# An antibody Fv against a TonB C-terminal domain-containing protein

The target is a TonB C-terminal domain-containing protein from Kozakia baliensis: MAPRIAAPPAPPEKQEKPGCTAPTPTYPASARVMHEQGIAVLALTLAPGGRIQSSSIARSSGYDDLDDAALSIAGHLSCQNTGSEPAQLSLPVNFRLHR

The starting Fv, with each chain numbered sequentially: VH: EVQLQQSGPELVKPGASVKMSCKASGYTFTSKLMHWVKQKPGQGLEWIGYIIPPLDLAKYNEKFKGKATLTSDKSSSTAYMELSSLTSEDSAVYYCARQPSFTYWGQGTLVTVSA VL: DIVMTQSPATLSVTPGDRVSLSCRASQSVKNGLHWYRQKSHESPRLLIKYASVLASGIPSRFSGSGSGSDFTLSINSVEPEDVGVYYCQNSYEEPLTFGSGTKLEIK

Structure prediction before any mutation:
């Protein structure tokens, strides 16, 4: 039985960056009528394992109903964080109207 | 600070018409829809419709077509609602509210239709 | 028209209680659901927008959950100022429709 020599702690492999996949956000009816479009950027804090600890608007789309719709998807995100510390992530949410 | 200031209470006779106003301040009037909501005394809320201020074009709940007429005046940042052919069923408080999640409401206009 | 059904119609509670108010839509409104409180002789006040987003200036004891057709407003420790009628509102599809309300009373 050969003892295994403990390897020095490797620097974390360059793991896949923390990330999220999101459902398509629901376009607010008022935003469709007013032809509002833009990108709301969410600021997310992900616990190890990917649970969302906090979410906020890092950069407004310019429209409060679009920003609110973006925030509303935070509970429906699928996220991963393979690190041992909380991770910060920016998530753009794009609102574009069909022609 | 966003404010929606509505015109004062109206006491009117059946069959008449009434026109009320909602003056907006603290934001760009043409950037948001203005909605109107009815509340009969002691009852819930009914959506009447909205005005699209840049177009002065209204959309109505079907229940209020022919009863309510929504207009706006961009130069005074004011939305208007006219109610026609008044009956006792029209006695209510009428609110203006700014889209979409109605963060801002006017104080209400009480309309009392009394013979 | 999407019918919004609220229950219970009246809820009598003691300050400090945790309460939940139900709102069900007759068809999916996705996240297009807002909650309001109306105190006597006042305009409605927005509490929760898009099912779960706390409106500005609303205390953190309020929260919202749900999506699609089944929604809950929670107050984790009721205070006397919370007395009023609570309305949910469909904002997903026209005509916009409100629930019939839940009256919250302090015992």
């Amino acid at each position: 039985m050969a003892p295994r020599i403990a390897a020095p702690p490797a620097p974390p492999e360059k793991q896949e960056k923390p990330g999220c996949t999101a459902p398509t956000p629901t376009y607010p009816a008022s935003a469709r009528v007013m032809h509002e479009q833009g990108i709301a950027v969410l600021a997310l804090t992900l616990a190890p394992g990917g649970r969302i600890q906090s979410s906020s608007i890092a950069r407004s789309s310019g429209y409060d109903d679009l920003d609110d719709a973006a925030l509303s998807i935070a509970g429906h995100l699928s996220c991963q964080n393979t690190g041992s510390e909380p991770a910060q992530l920016s998530l753009p949410v794009n609102f574009r109207l069909h022609r | 600070e966003v404010q929606l200031q509505q015109s004062g209470p109206e006491l009117v006779k059946p069959g008449a018409s009434v026109k009320m106003s909602c003056k907006a301040s603290g934001y760009t009037f043409t950037s948001k829809l203005m909605h109107w909501v009815k509340q009969k005394p002691g009852q819930g809320l009914e959506w009447i419709g909205y005005i699209i201020p840049p177009l002065d074009l209204a959309k109505y709940n079907e229940k209020f077509k022919g009863k309510a007429t929504l207009t706006s005046d961009k130069s005074s940042s004011t939305a208007y609602m006219e109610l026609s052919s008044l009956t006792s069923e029209d006695s209510a408080v009428y609110y203006c509210a700014r889209q979409p999640s109605f963060t801002y409401w006017g104080q209400g206009t009480l309309v009392t239709v009394s013979a | 028209d999407i019918v919004m059904t609220q229950s219970p119609a009246t809820l009598s509670v003691t300050p400090g209680d945790r309460v939940s108010l139900s709102c069900r839509a007759s068809q999916s409104v996705k996240n297009g659901l807002h909650w309001y409180r109306q105190k006597s002789h006042e305009s409605p006040r927005l509490l929760i927008k898009y099912a779960s987003v706390l409106a500005s200036g609303i205390p953190s004891r309020f929260s919202g959950s749900g999506s699609g057709s089944d929604f809950t407003l929670s107050i984790n420790s009721v205070e006397p100022e919370d007395v009023g009628v609570y309305y949910c509102q469909n904002s997903y599809e026209e005509p916009l429709t409100f629930g019939s309300g839940t009256k919250l009373e302090i015992k």

Every structure and binding effect here comes from computation, not from experiment.

## The light-chain loops and the acidic patch

We begin with light S52N and light E94F, and the pair is predicted to bind better. In CDR-L2, the serine only grazes target S72, whereas asparagine packs against it and hydrogen-bonds to its side chain and backbone. In CDR-L3, the glutamate has no lasting partner, while phenylalanine rests on the nonpolar target residues A29 and V33. Light Y50 also gains a backbone hydrogen bond to target S72. Either mutation could be responsible, and both go into the current lead.

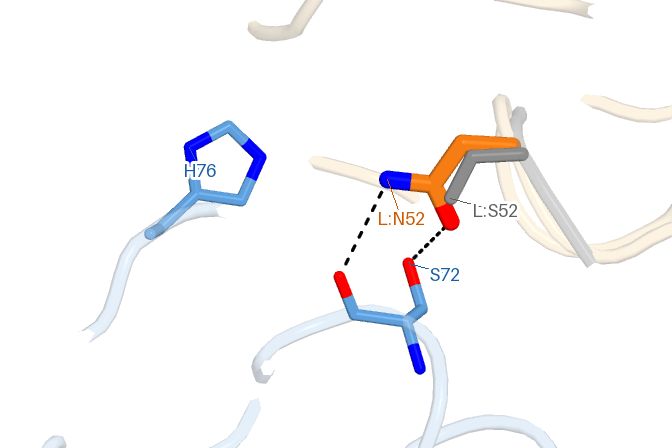
Light S52N beside target S72 and H76, with the old side chain in gray, the new one in orange and target residues in blue. Throughout, dashed lines are the polar contacts of just the one model drawn; the discussion ignores those that don't recur across predictions.

Next comes heavy K32H, in CDR-H1, which is expected to hurt. Lysine forms a salt bridge with target D64; histidine, shorter and mostly uncharged, merely brushes target M34. Light Y50 and N52 lose hydrogen bonds to target S72 as well. The aspartate probably needs a positive partner with enough reach, so we keep lysine.

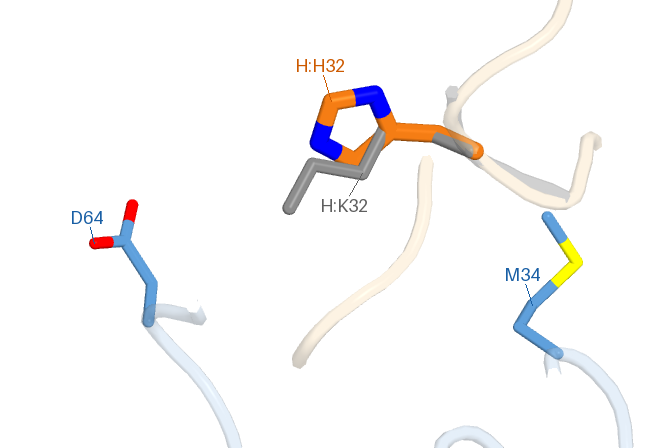
Heavy K32H with target M34 and D64.

## CDR-L2 and the helix carrying S72

With light Y50I, the modelled interface deteriorates. Tyrosine lies across target P28, D68 and A69. Isoleucine holds the last two, adds packing on target S72 and keeps the backbone hydrogen bond, but no longer reaches P28. That loss may contribute, though the contacts alone do not settle it.

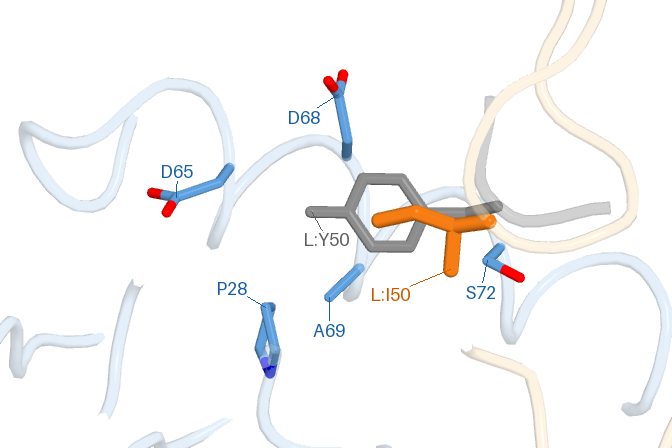
Light Y50I with target P28, D65, D68, A69 and S72.

Combining light Y50I with light N52S is also computed to be unfavorable against the current lead. Isoleucine again misses target P28, and now the backbone hydrogen bond to target S72 goes too. The restored serine gives up the asparagine's hydrogen bonds. Since Y50I is unfavorable alone, we cannot tell what the serine costs.

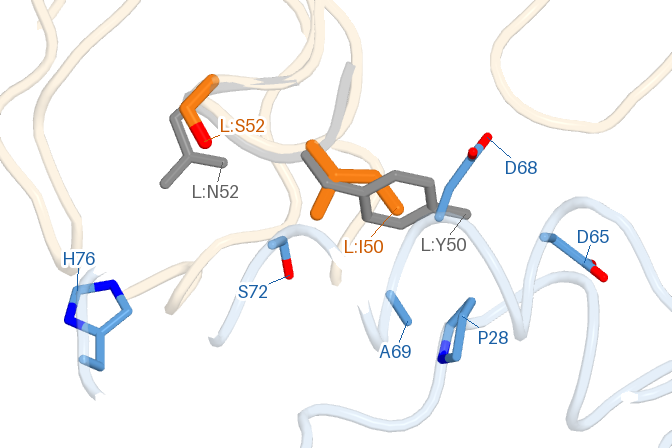
Light Y50I and N52S with target P28, D68, A69, S72 and H76.

The variant with heavy Q99L and light Y50K is predicted to bind far worse. In the current lead, the CDR-H3 glutamine packs against target S30 and hydrogen-bonds to it, which a leucine side chain cannot do. Lysine, meanwhile, replaces a broad ring with a flexible charge. The variant cannot be placed reliably on the target, so we have no new contacts to read.

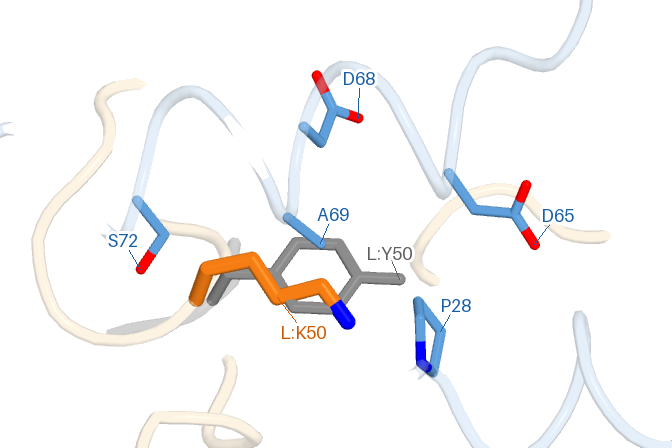
Light Y50K, laid onto the earlier design's pose, with target P28, D65, D68, A69 and S72.

Now take light N31L, in CDR-L1: the modelled interface improves. Asparagine offers a hydrogen bond to target S72, while leucine settles against S72, I73 and H76 along the target helix. Covering that partly nonpolar surface seems a good trade here, and leucine joins the current lead.

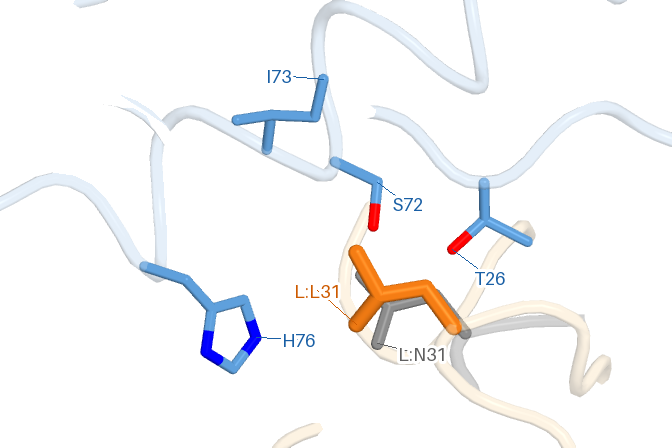
Light N31L with target T26, S72, I73 and H76.

Light N52H together with light S91L is computed to be strongly unfavorable. The asparagine by now hydrogen-bonds to target S72 and H76; histidine retains only the bond to the S72 backbone. In CDR-L3, position 91 goes from skimming target A29 to a backbone-to-backbone hydrogen bond with it. Yet heavy K32 loses its salt bridge to target D64, and light Y50 its bond to target S72. Perhaps the bulkier side chains shift the whole fit.

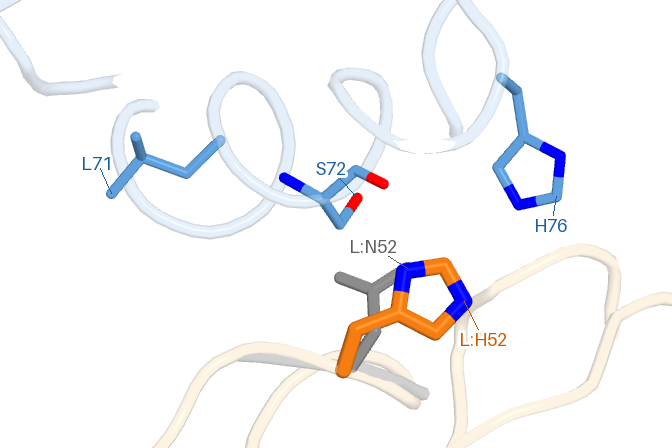
Light N52H with target L71, S72 and H76.

## Around V33 and the flanking loops

Turning to CDR-H2, heavy Y50R is expected to hurt badly. Tyrosine packs on target V33, which arginine hardly reaches, and light Y50 and N52 lose hydrogen bonds to target S72. A valine offers nothing to a charged group, so the ring is likely the more suitable neighbor.

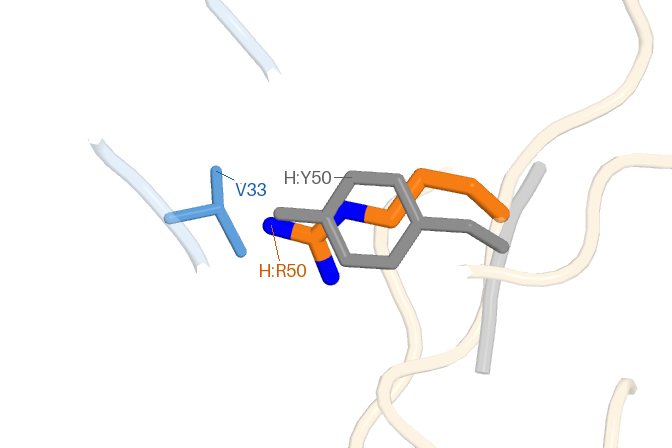
Heavy Y50R with target V33.

For light N52Y with light Y92F, the prediction is worse binding. Tyrosine at 52 leans on target H76 but drops the asparagine's hydrogen bonds, and light Y50 loses its bond to target S72. Phenylalanine at 92 still packs on target T26, without the earlier backbone hydrogen bond to target R32. The lost polar contacts are a plausible cause, though we cannot apportion the effect.

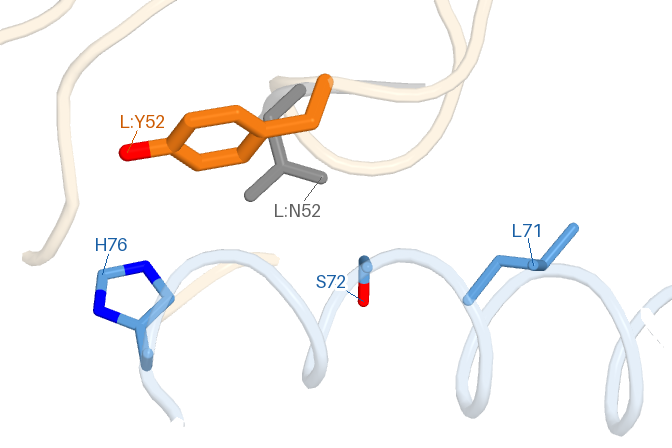
Light N52Y with target L71, S72 and H76.

With heavy Y50K, the modelled interface deteriorates sharply. Lysine does pack on target V33, as tyrosine did, yet heavy K32's salt bridge to target D64 disappears, along with hydrogen bonds from light Y50 and N52 to target S72. So touching the valine is not enough. Arginine and lysine together suggest that this site tolerates a flexible positive side chain poorly.

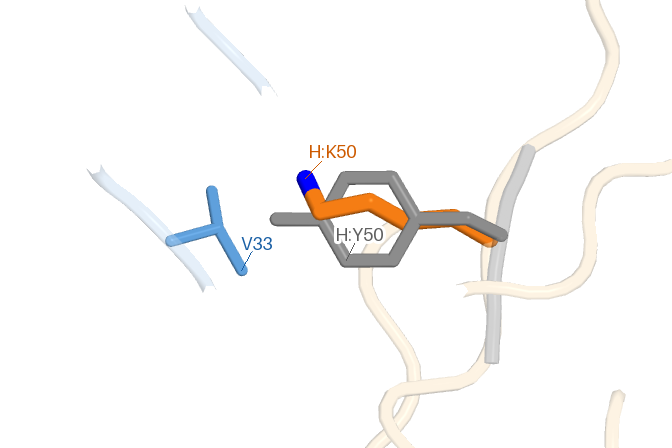
Heavy Y50K with target V33.

Heavy L33Y, paired with light Y92F, is predicted to bind much worse. The CDR-H1 leucine spans target S30, V33 and M34, but tyrosine keeps only M34. Heavy Y50 and I52 come away from target V33, and light Y50 loses its bond to target S72, although light F94 picks up target S30. Light F92 preserves its predecessor's contacts this time, so crowding by the new tyrosine is the likelier, if unproven, explanation.

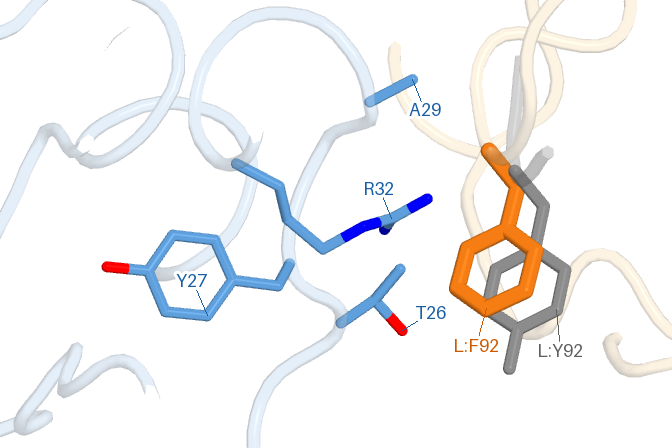
Light Y92F with target T26, Y27, A29 and R32.

## The T26 loop and the helix carrying S30

Light G32Q and light L96F together are computed to be favorable. In CDR-L1, glycine scarcely meets target T26; glutamine packs against it and hydrogen-bonds to its backbone. In CDR-L3, phenylalanine reaches target A29, where leucine had no stable contact. Light Y50 also adds packing on target S72. Both larger side chains appear to fill unused space, and the current lead takes both.

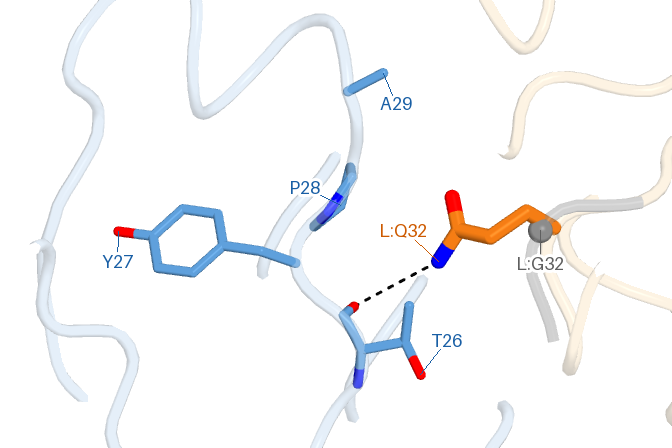
Light G32Q with target T26, Y27, P28 and A29.

Heavy I52V with heavy P100G is expected to help. Both mutations give up direct packing: the CDR-H2 valine only grazes target V33 and M34, where isoleucine rested on V33, and the CDR-H3 glycine leaves proline's contact with target S30 and just brushes D65. The gains lie elsewhere. Heavy K32 forms a salt bridge and heavy Q99 a hydrogen bond with target D65, while heavy H35 hydrogen-bonds to target S30. Less bulk or a more flexible loop may let these neighbors settle in. We carry both forward.

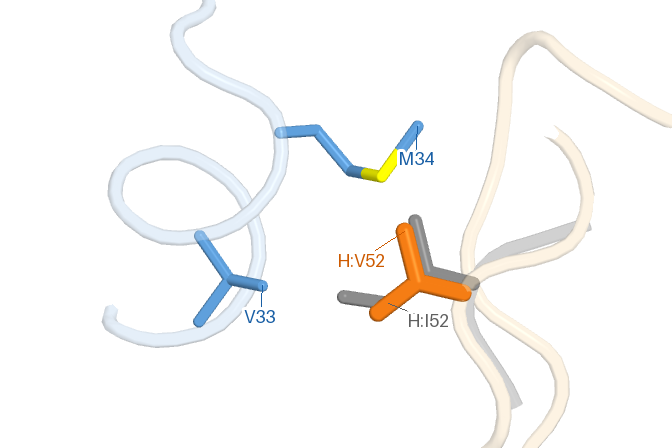
Heavy I52V with target V33 and M34.

## CDR-L1 and the edges of the interface

The light L31K variant is predicted to bind worse. Lysine keeps leucine's packing on target S72 and H76 and adds a hydrogen bond to H76, but leaves I73. Light Y50 and N52 also lose contacts with target S72. The new bond apparently fails to make up for that disturbance.

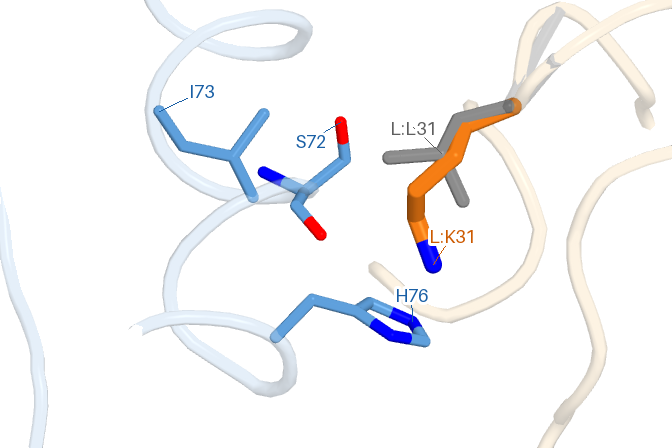
Light L31K with target S72, I73 and H76.

When heavy S31E is combined with light Q32V, the modelled interface deteriorates. The CDR-H1 glutamate, like serine, only skims target M34 and E36, but brings negative charge near an acidic residue. Valine still packs on target T26 and cannot make glutamine's hydrogen bond. Light Y50 gains a bond to the target D65 backbone, while it and light N52 lose bonds to target S72. Either mutation could be at fault.

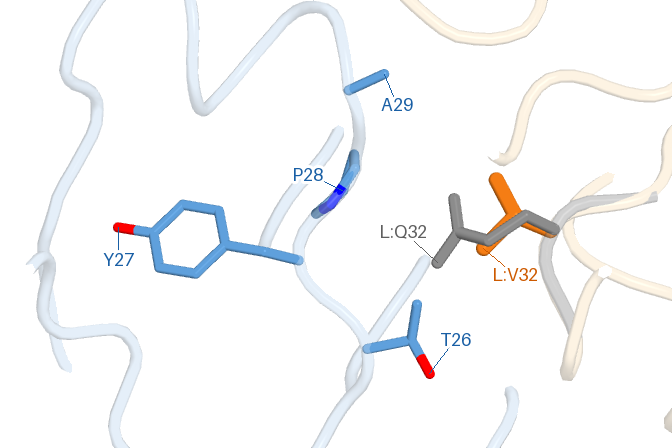
Light Q32V with target T26, Y27, P28 and A29.

Light Q32E with light Y50G leaves predicted binding about the same. Glutamate packs on target P28 in place of glutamine's contacts with T26. Glycine sheds all the ring's packing but keeps the backbone hydrogen bond to target S72, while light N52 loses a bond there. The contacts do not explain so little change, unless glutamate compensates at P28. The current lead stands.

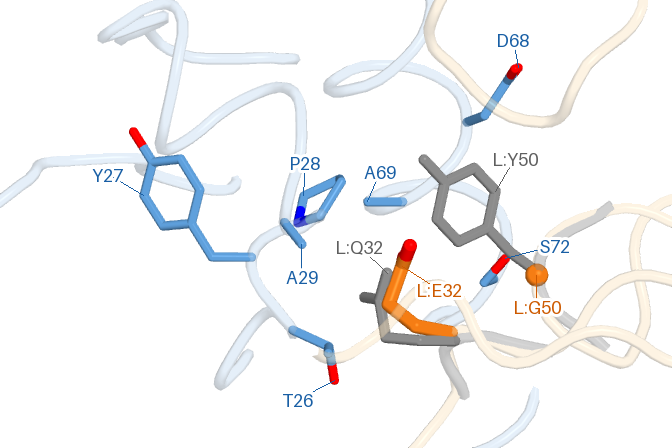
Light Y50G and Q32E with target T26, P28, D68, A69 and S72.

Heavy P54I, in CDR-H2, makes no real difference to the modelled interface. Proline packs on target M34, and isoleucine finds no steady partner. That contact seems dispensable, though we keep the proline.

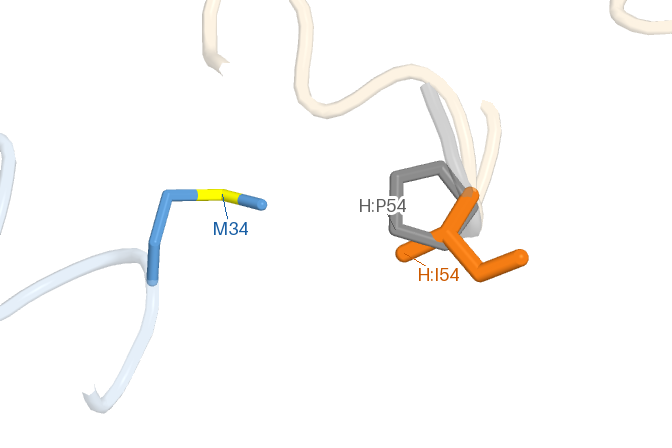
Heavy P54I with target M34.

Heavy V52N with light L31N is computed to be roughly neutral. At heavy 52, asparagine stays as peripheral to target V33 and M34 as valine. At light 31, leucine's packing gives way to a hydrogen bond with target S72, and light Y50 stops packing on that serine. Leucine's earlier advantage may depend on its surroundings, or the heavy mutation may offset its loss. Neither mutation is kept.

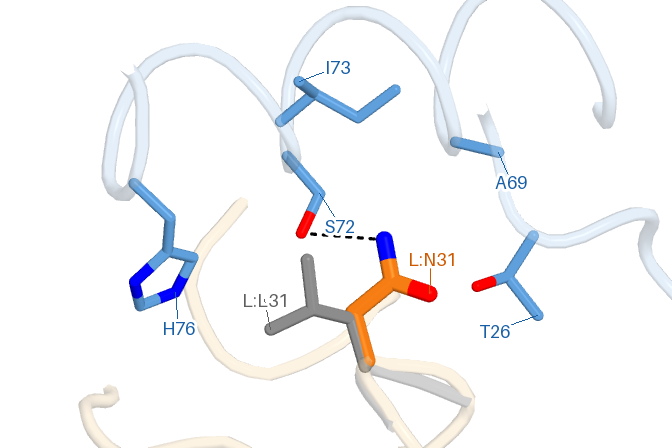
Light L31N with target T26, A69, S72, I73 and H76.

## What this target wants

The best design carries heavy I52V and P100G, with light N31L, G32Q, S52N, E94F and L96F. It is predicted to bind far better than the start, with a confidently modelled interface.

Its sequence is: VH: EVQLQQSGPELVKPGASVKMSCKASGYTFTSKLMHWVKQKPGQGLEWIGYIVPPLDLAKYNEKFKGKATLTSDKSSSTAYMELSSLTSEDSAVYYCARQGSFTYWGQGTLVTVSA VL: DIVMTQSPATLSVTPGDRVSLSCRASQSVKLQLHWYRQKSHESPRLLIKYANVLASGIPSRFSGSGSGSDFTLSINSVEPEDVGVYYCQNSYEFPFTFGSGTKLEIK

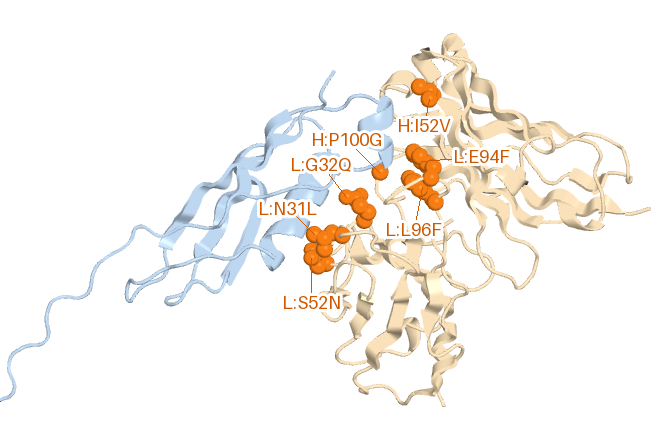
The final complex, with the target in pale blue, the binder in pale orange and side chains that differ from the start as orange spheres.

The predictions favor uncharged, hydrophobic cover over target A29, V33 and M34: leucine at heavy 33, and aromatic rings at heavy 50, light 94 and light 96. Positive charge belongs opposite the acidic residues, with heavy K32 facing target E36, D64 and D65, heavy R98 facing D64, and light K49 facing D68. Heavy H35 and Q99 supply hydrogen bonds nearby, in a design with small residues at heavy 52 and 100.

Around target S72, the models favor asparagine at light 52 and a backbone hydrogen bond from light 50. Light L31, Q32 and Y50 add useful-looking contacts, although some paired replacements are tolerated.

They disfavor positive side chains at heavy 50, lysine at light 31, histidine at heavy 32 and isoleucine at light 50. Rings at heavy 33 or light 52 also look risky, though these appear only in pairs. Above all, watch the neighbors: many unfavorable variants lose hydrogen bonds to target S72, even when the mutation sits on the other chain.